# Reading a nanobody interface with Gin

The target is Gin from Bacillales, an inhibitor of the sporulation factor sigma-G; the sequence may represent a single domain.

Target sequence: MTSIIDRMISINNYKNKVKWCVICDQGWVEILKEAKSNKLILCCSECESTWEHPNYVHNAEKASSTDELLVEPDDDEIKHWEKYIIER

Starting nanobody: QVQLVETGGGLVQAGGSLRLSCAASGNIFSDLYLGWYRQAPGKQRELVAAISKGGRTLYADSVQGRFTISRDNAKNAVYLQMNSLTPEDTAVYFCNAELLVYGGGRRILDYWGQGTQVTVSS

Predicted starting complex, target first:
């Protein structure tokens, strides 16, 4: 049975890309949010390194990790970080 | 965990209307993709209608123009308004929720209600 998500979106596309990952050099750092708190977070699509703010994503020493569930934020939720997004 | 509970099923005459409701538990409702499936006796379960977290909708051809899916994020509820019902709409209707998650890989989490019977008499 094909999922609702598979029918409605392409899950292979990067969204809200901020920077090519300086940790793994294999993926894009994207804006995501923690599902429980709705706190925004930067997360690499491949190695899943995280940063707390777009200003820090170039800095490997500020990278961290999380075991929280992350979900895609709405456009309204990321409006104050739109200037950091490379492609919209 | 998300728990889903359907209400609003029942018996209705052809040409009539019903409104199904599905209440969801938890604090992640606004992030869910939601849908209604149905399964008639001896048939495969089929998607009837879906609504994205952003409100975009999708309908099966057989119900387009007669059924309307909607969501109310403040009430943690998804609805199916069913108009111009025919006996061919007789089925168990299931609420479905999906969550696209990241962290530990990209994946889809999947939740189902127990179903509610809709019977349309001629």

The site spans Gin's N-terminal helix (I4 to M8), strand residues such as L32, K33 and E48, and loops including L69 to D74. Numbering runs sequentially along each chain, without an antibody scheme. All structures here are predictions, and every effect on binding is a computational judgment of the modelled interface, not a measurement.

Each mutant changes the nanobody and is compared with the parent sequence, the best design up to that point.

## CDR2 and CDR1 at the N-terminal helix

R56Y is predicted to be harmless, and the parent keeps R56. This CDR2 arginine lies against target M8 and hydrogen bonds to its backbone. Tyrosine only grazes M8, while binder Y33 picks up contact with it. The hydrogen bond therefore seems dispensable.

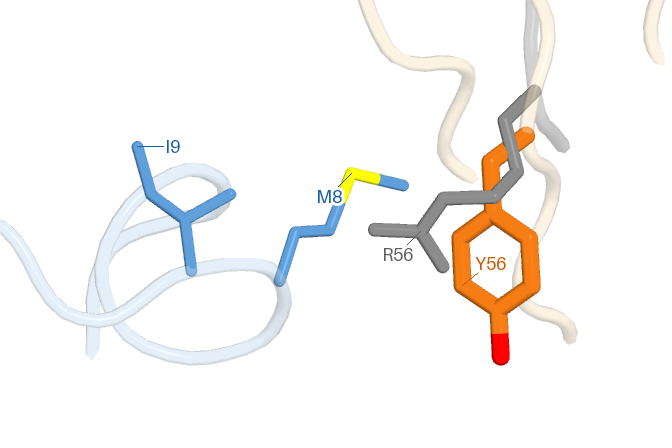
R56Y beside target M8 and I9, with the old side chain gray, the new one orange and target residues blue. Throughout, dashed lines are the polar contacts of just the one model drawn; the text goes by what most predictions agree on, which may be fewer bonds.

Y33K, in CDR1, gives a large predicted loss and is dropped. The tyrosine rests on target I4, I5 and I9, whereas the mutant has no reliable docked structure. A likely cause is that a flexible, charged lysine covers these hydrocarbon side chains poorly compared with an aromatic ring.

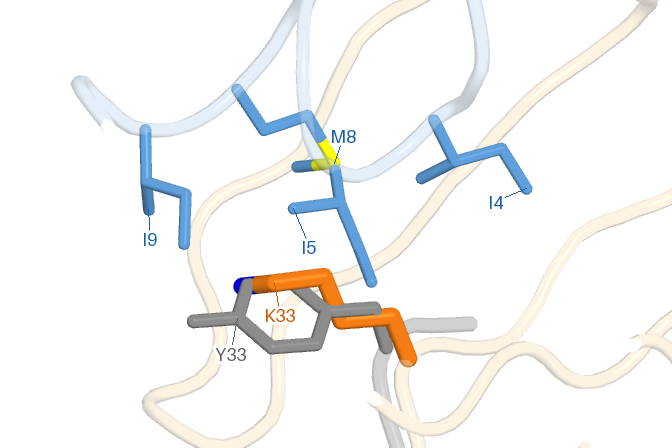
Y33K with target I4, I5, M8 and I9.

## CDR3 and the CDR1 edge

V101P is strongly disfavored by the calculation. The parent's valine, which stays, packs against target L69; with proline, the complex cannot be modelled with confidence. Proline restricts the backbone and removes its NH, which may distort CDR3 where it runs along the target.

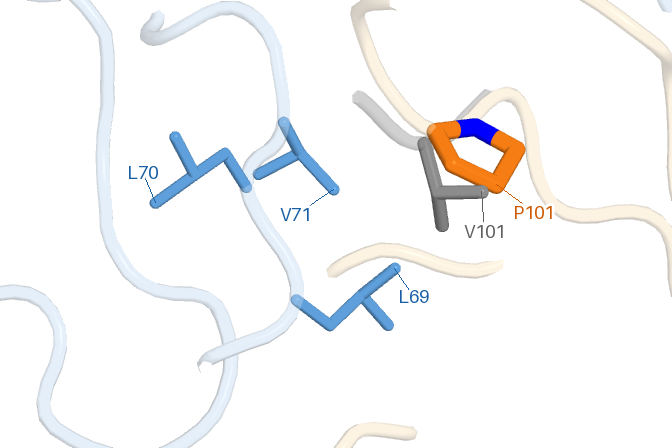
V101P with target L69, L70 and V71.

With G104R, predicted affinity is higher, and this mutant becomes the parent. The glycine backbone hydrogen bonds to target E48, while the arginine instead forms a salt bridge with target D67. A positive charge plausibly suits this acidic neighborhood, although that particular bridge does not persist through later parents.

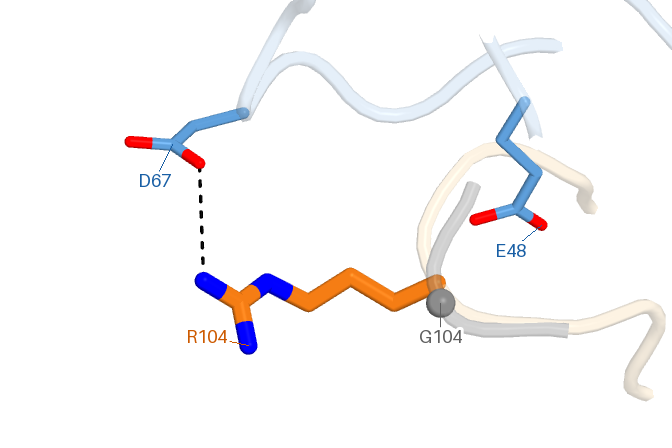
G104R with target E48 and D67.

D31N/G54T/Y102V brings a predicted gain, and all three changes are carried forward. In CDR1, N31 replaces a salt bridge to target K33 with hydrogen bonds to K33, N38 and the A35 backbone. Nearby, binder N27 and I28 settle against target K36, and I28 also against A35. In CDR2, T54 brushes target D74, where glycine had no steady contact.

In CDR3, V102 gives up the tyrosine's packing on target L70 and V71 but keeps L32 and the backbone hydrogen bond with L70. Binder G105 loses its bond to target E48. This mutant alone cannot tell us which change deserves credit.

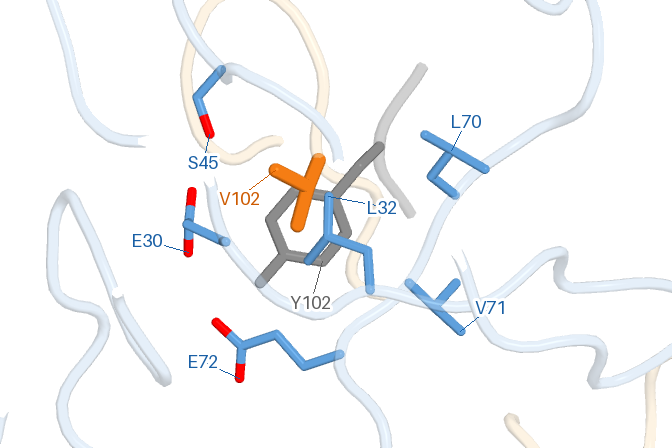
Y102V with target E30, L32, S45, L70, V71 and E72.

R106K lowers predicted affinity, so R106 stays. The arginine lies along target I11, N13 and Y14, hydrogen bonds to the N12 and N13 backbone, and forms salt bridges with E30 and E72. Lysine retains only the I11 contact. Charge alone seems insufficient: arginine's broad guanidinium group can engage several partners at once.

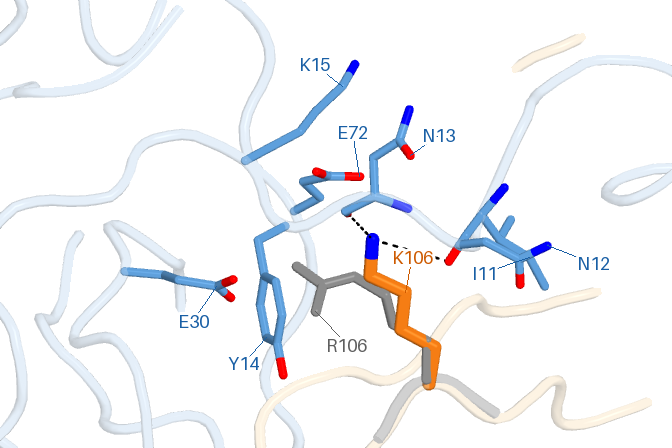
R106K with target I11 to K15, E30 and E72.

N31L/K53T/V101W produces a large predicted loss and is discarded. No trustworthy pose emerges. Leucine cannot make N31's side-chain hydrogen bonds, threonine lacks the charge that pairs K53 with target D74, and tryptophan puts a bulky ring where V101 meets target L69. Any of these could be responsible.

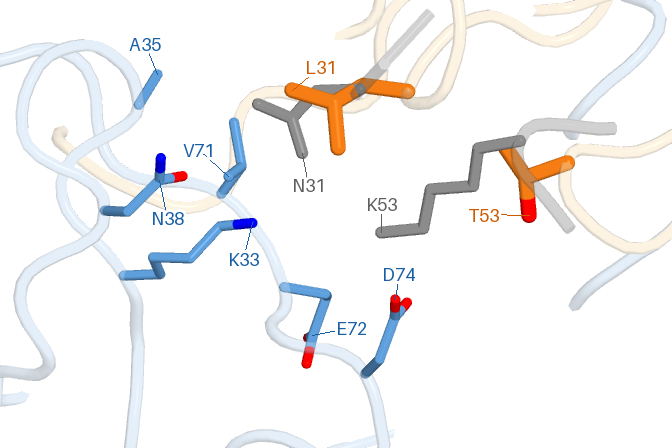
N31L and K53T with target K33, A35, N38, V71, E72 and D74.

For V102I, predicted affinity is much lower, and valine is retained. Isoleucine keeps the contact with target L32 and the L70 backbone bond, and adds packing on L70 and V71. Binder R106 shifts its packing from target Y14 to N12. These contacts do not explain so large a drop, and size alone is an unlikely cause because earlier parents accommodate tyrosine. More contact need not mean a better design.

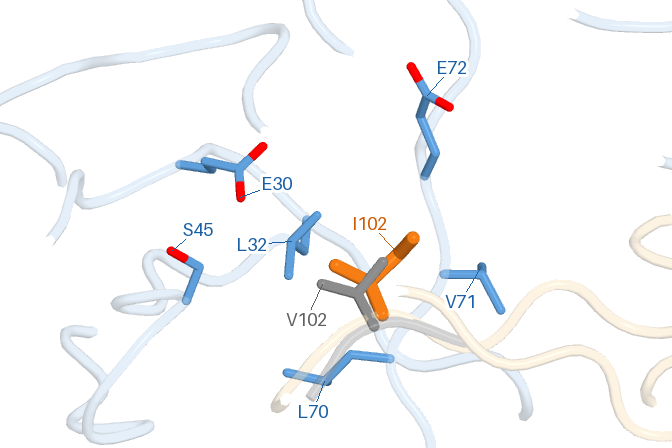
V102I with target E30, L32, S45, L70, V71 and E72.

The reversion N31D is predicted to be very harmful, so N31 remains. Aspartate restores the salt bridge to target K33 but loses the hydrogen bonds to N38 and the A35 backbone. Binder N27 and I28 leave target K36, and R104 trades its backbone bond with target S45 for a salt bridge to E48. This isolates one of the three earlier changes and supports a role for N31, perhaps in seating CDR1.

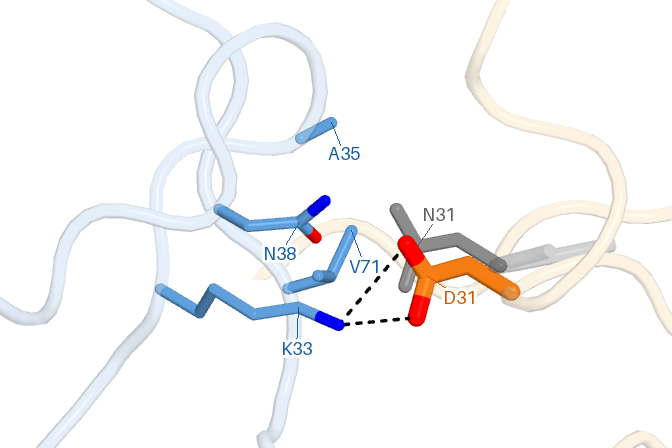
N31D with target K33, A35, N38 and V71.

G103R is favored by the calculation and joins the parent sequence. Glycine lightly touches target S45 and E48, and arginine only skims E48. Elsewhere, binder Y33 gains packing on target M8, and framework R45 on target M1. The local contacts offer no clear explanation, though extra positive charge near an acidic surface may help.

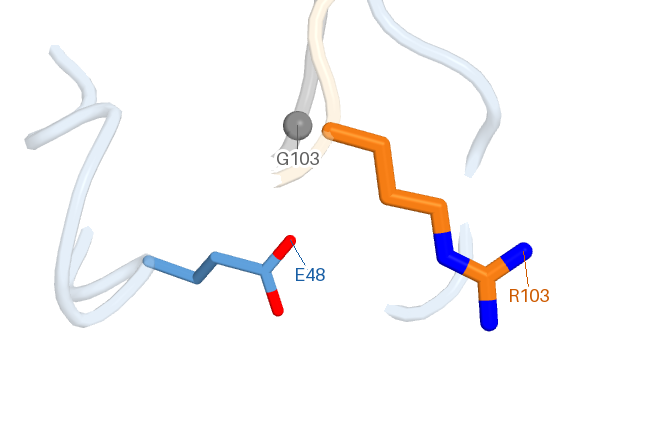
G103R beside target E48.

## Around the hydrophobic patch

N31M/E98R/L100Y is strongly disfavored by the calculation and is set aside, with no dependable pose to inspect. In the parent, E98 hydrogen bonds to the backbone of target I4 and I5, an arrangement suited to a carboxylate near the start of a helix. Arginine reverses that charge, methionine removes N31's amide, and tyrosine enlarges the lightly contacting L100. Their separate effects are unknown.

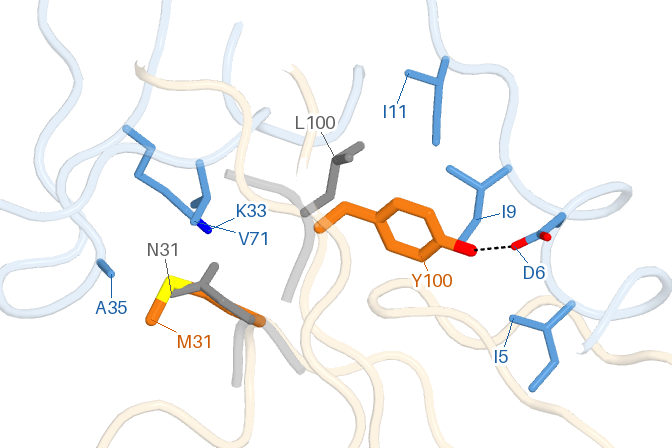
L100Y and N31M with target I5, D6, I9, I11, K33, A35 and V71.

L100N gives a large predicted loss, so leucine stays. L100 sits loosely among target I5, I9, I11 and L70 to E72. Asparagine packs on I5, but binder Y33 slips from target I4 and M8 toward I9. New bonds from R103 to target E48 and the T66 backbone do not rescue the design. A polar amide may be costly in these mostly nonpolar surroundings.

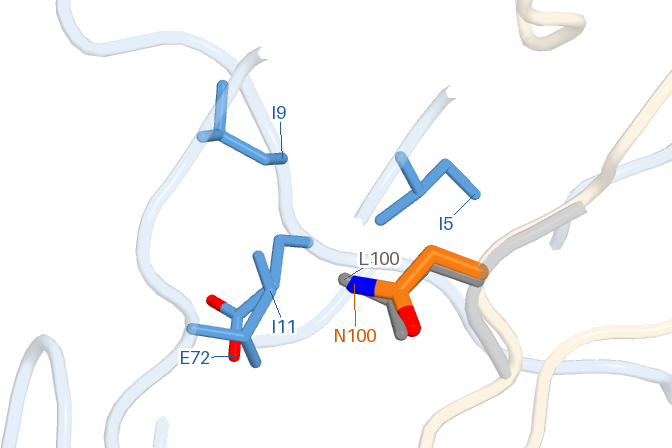
L100N with target I5, I9, I11 and E72.

R56I leaves predicted affinity about the same and is not adopted. Isoleucine loses the backbone hydrogen bond to target M8 and scarcely reaches that residue, which binder S52 also stops packing against. Together with R56Y, this suggests a tolerant position.

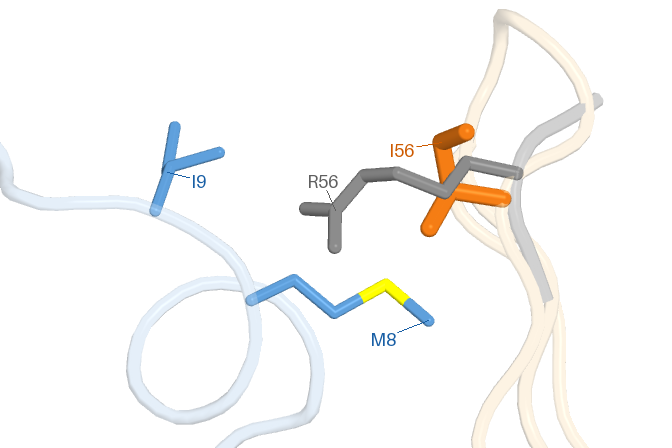
R56I with target M8 and I9.

With G35M, at the end of CDR1, predicted affinity is far lower, and glycine is kept. Methionine packs against target I4, which glycine hardly touches. However, binder Y33 and Y37 both lose I4, and R45 loses target M1. The glycine probably leaves room for the helix to nestle against the surrounding residues.

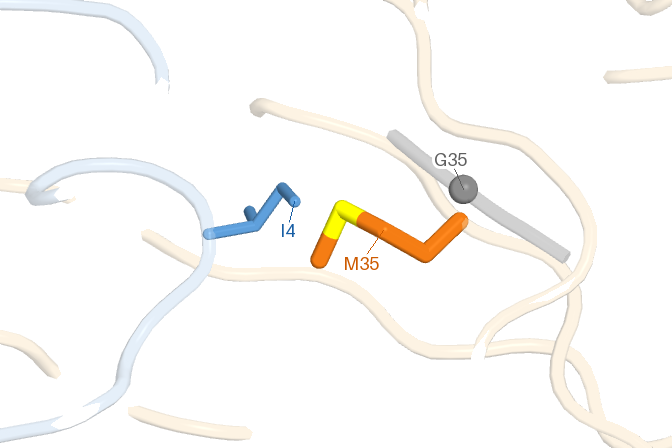
G35M beside target I4.

## Polar contacts of CDR1 and CDR3

N31E is predicted to be harmless, and the parent keeps N31. Glutamate exchanges the asparagine's hydrogen bonds for a salt bridge with target K33 and packing on V71. Negative charge alone thus seems not to explain the N31D result. The longer side chain may reach K33 without unseating CDR1, though the parent now also carries R103.

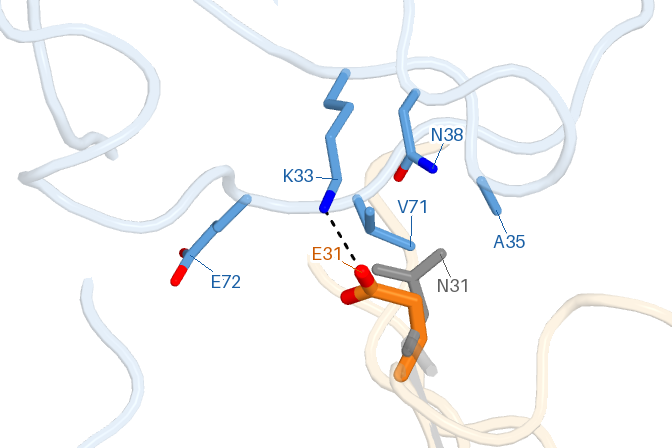
N31E with target K33, A35, N38, V71 and E72.

R106Q is a predicted loss and is not retained. Like lysine, glutamine keeps only target I11, losing the backbone bonds to N12 and N13 and the salt bridges to E30 and E72. Binder K53 also loses its bridge to target D74. Both replacements suggest that this site needs arginine's combination of charge and shape.

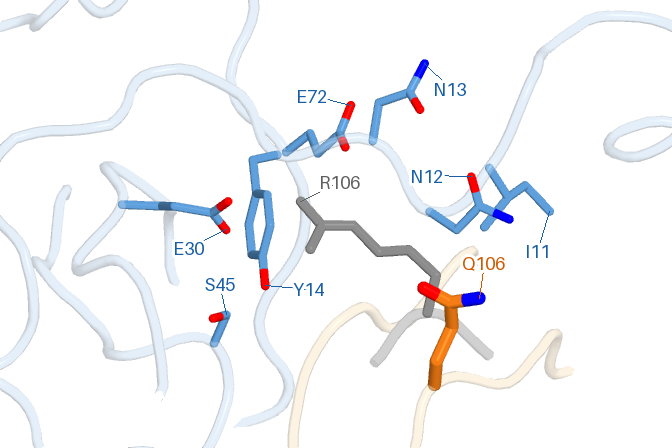
R106Q with target I11 to Y14, E30, S45 and E72.

S30G, in CDR1, makes little predicted difference, leaving the parent unchanged. Serine just grazes target N38, and glycine has no steady contact. Binder R45 also loses target M1. The serine side chain appears to contribute little.

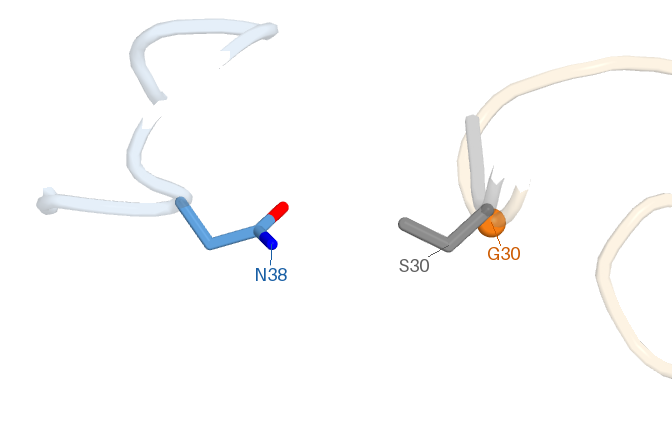
S30G beside target N38.

## What Gin asks of a binder

The best design carries D31N/G54T/Y102V/G103R/G104R. It is strongly favored over the start by the calculation, and its interface is modelled with confidence.

Final sequence: QVQLVETGGGLVQAGGSLRLSCAASGNIFSNLYLGWYRQAPGKQRELVAAISKTGRTLYADSVQGRFTISRDNAKNAVYLQMNSLTPEDTAVYFCNAELLVVRRGRRILDYWGQGTQVTVSS

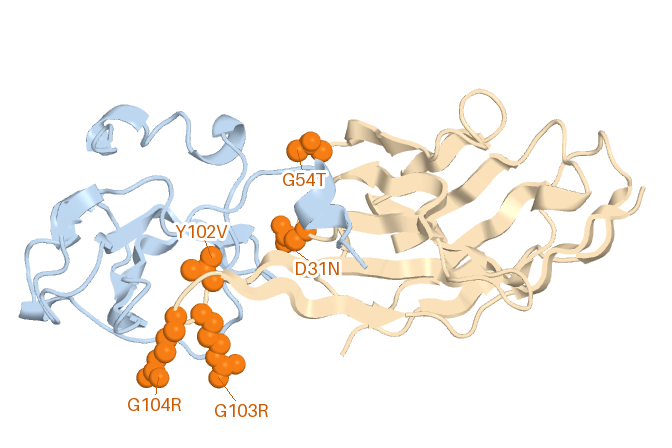
The final complex, with the target pale blue, the binder pale orange and side chains that differ from the start as orange spheres.

At the target helix, the predictions favor an aromatic Y33, a nonpolar L100 and the space left by G35. Framework Y37 and L47 also cover target I4, while E98 bonds to the helix backbone, though none of these is tested alone.

In CDR3, they favor valines at 101 and 102 against target L69 and L32, arginines at 103 and 104 near target E48, and arginine at 106 to link the N12–N13 backbone with E30 and E72. CDR1 position 31 suits asparagine or glutamate facing target K33. In CDR2, K53 pairs with target D74, while the separate value of K53 and T54 is unresolved. Binder positions 30 and 56 tolerate the replacements tried.

The predictions argue against lysine at 33, methionine at 35, asparagine at 100, proline at 101 and lysine or glutamine at 106. They also disfavor D31 and I102, which shows that even a near-identical side chain can carry a large predicted cost.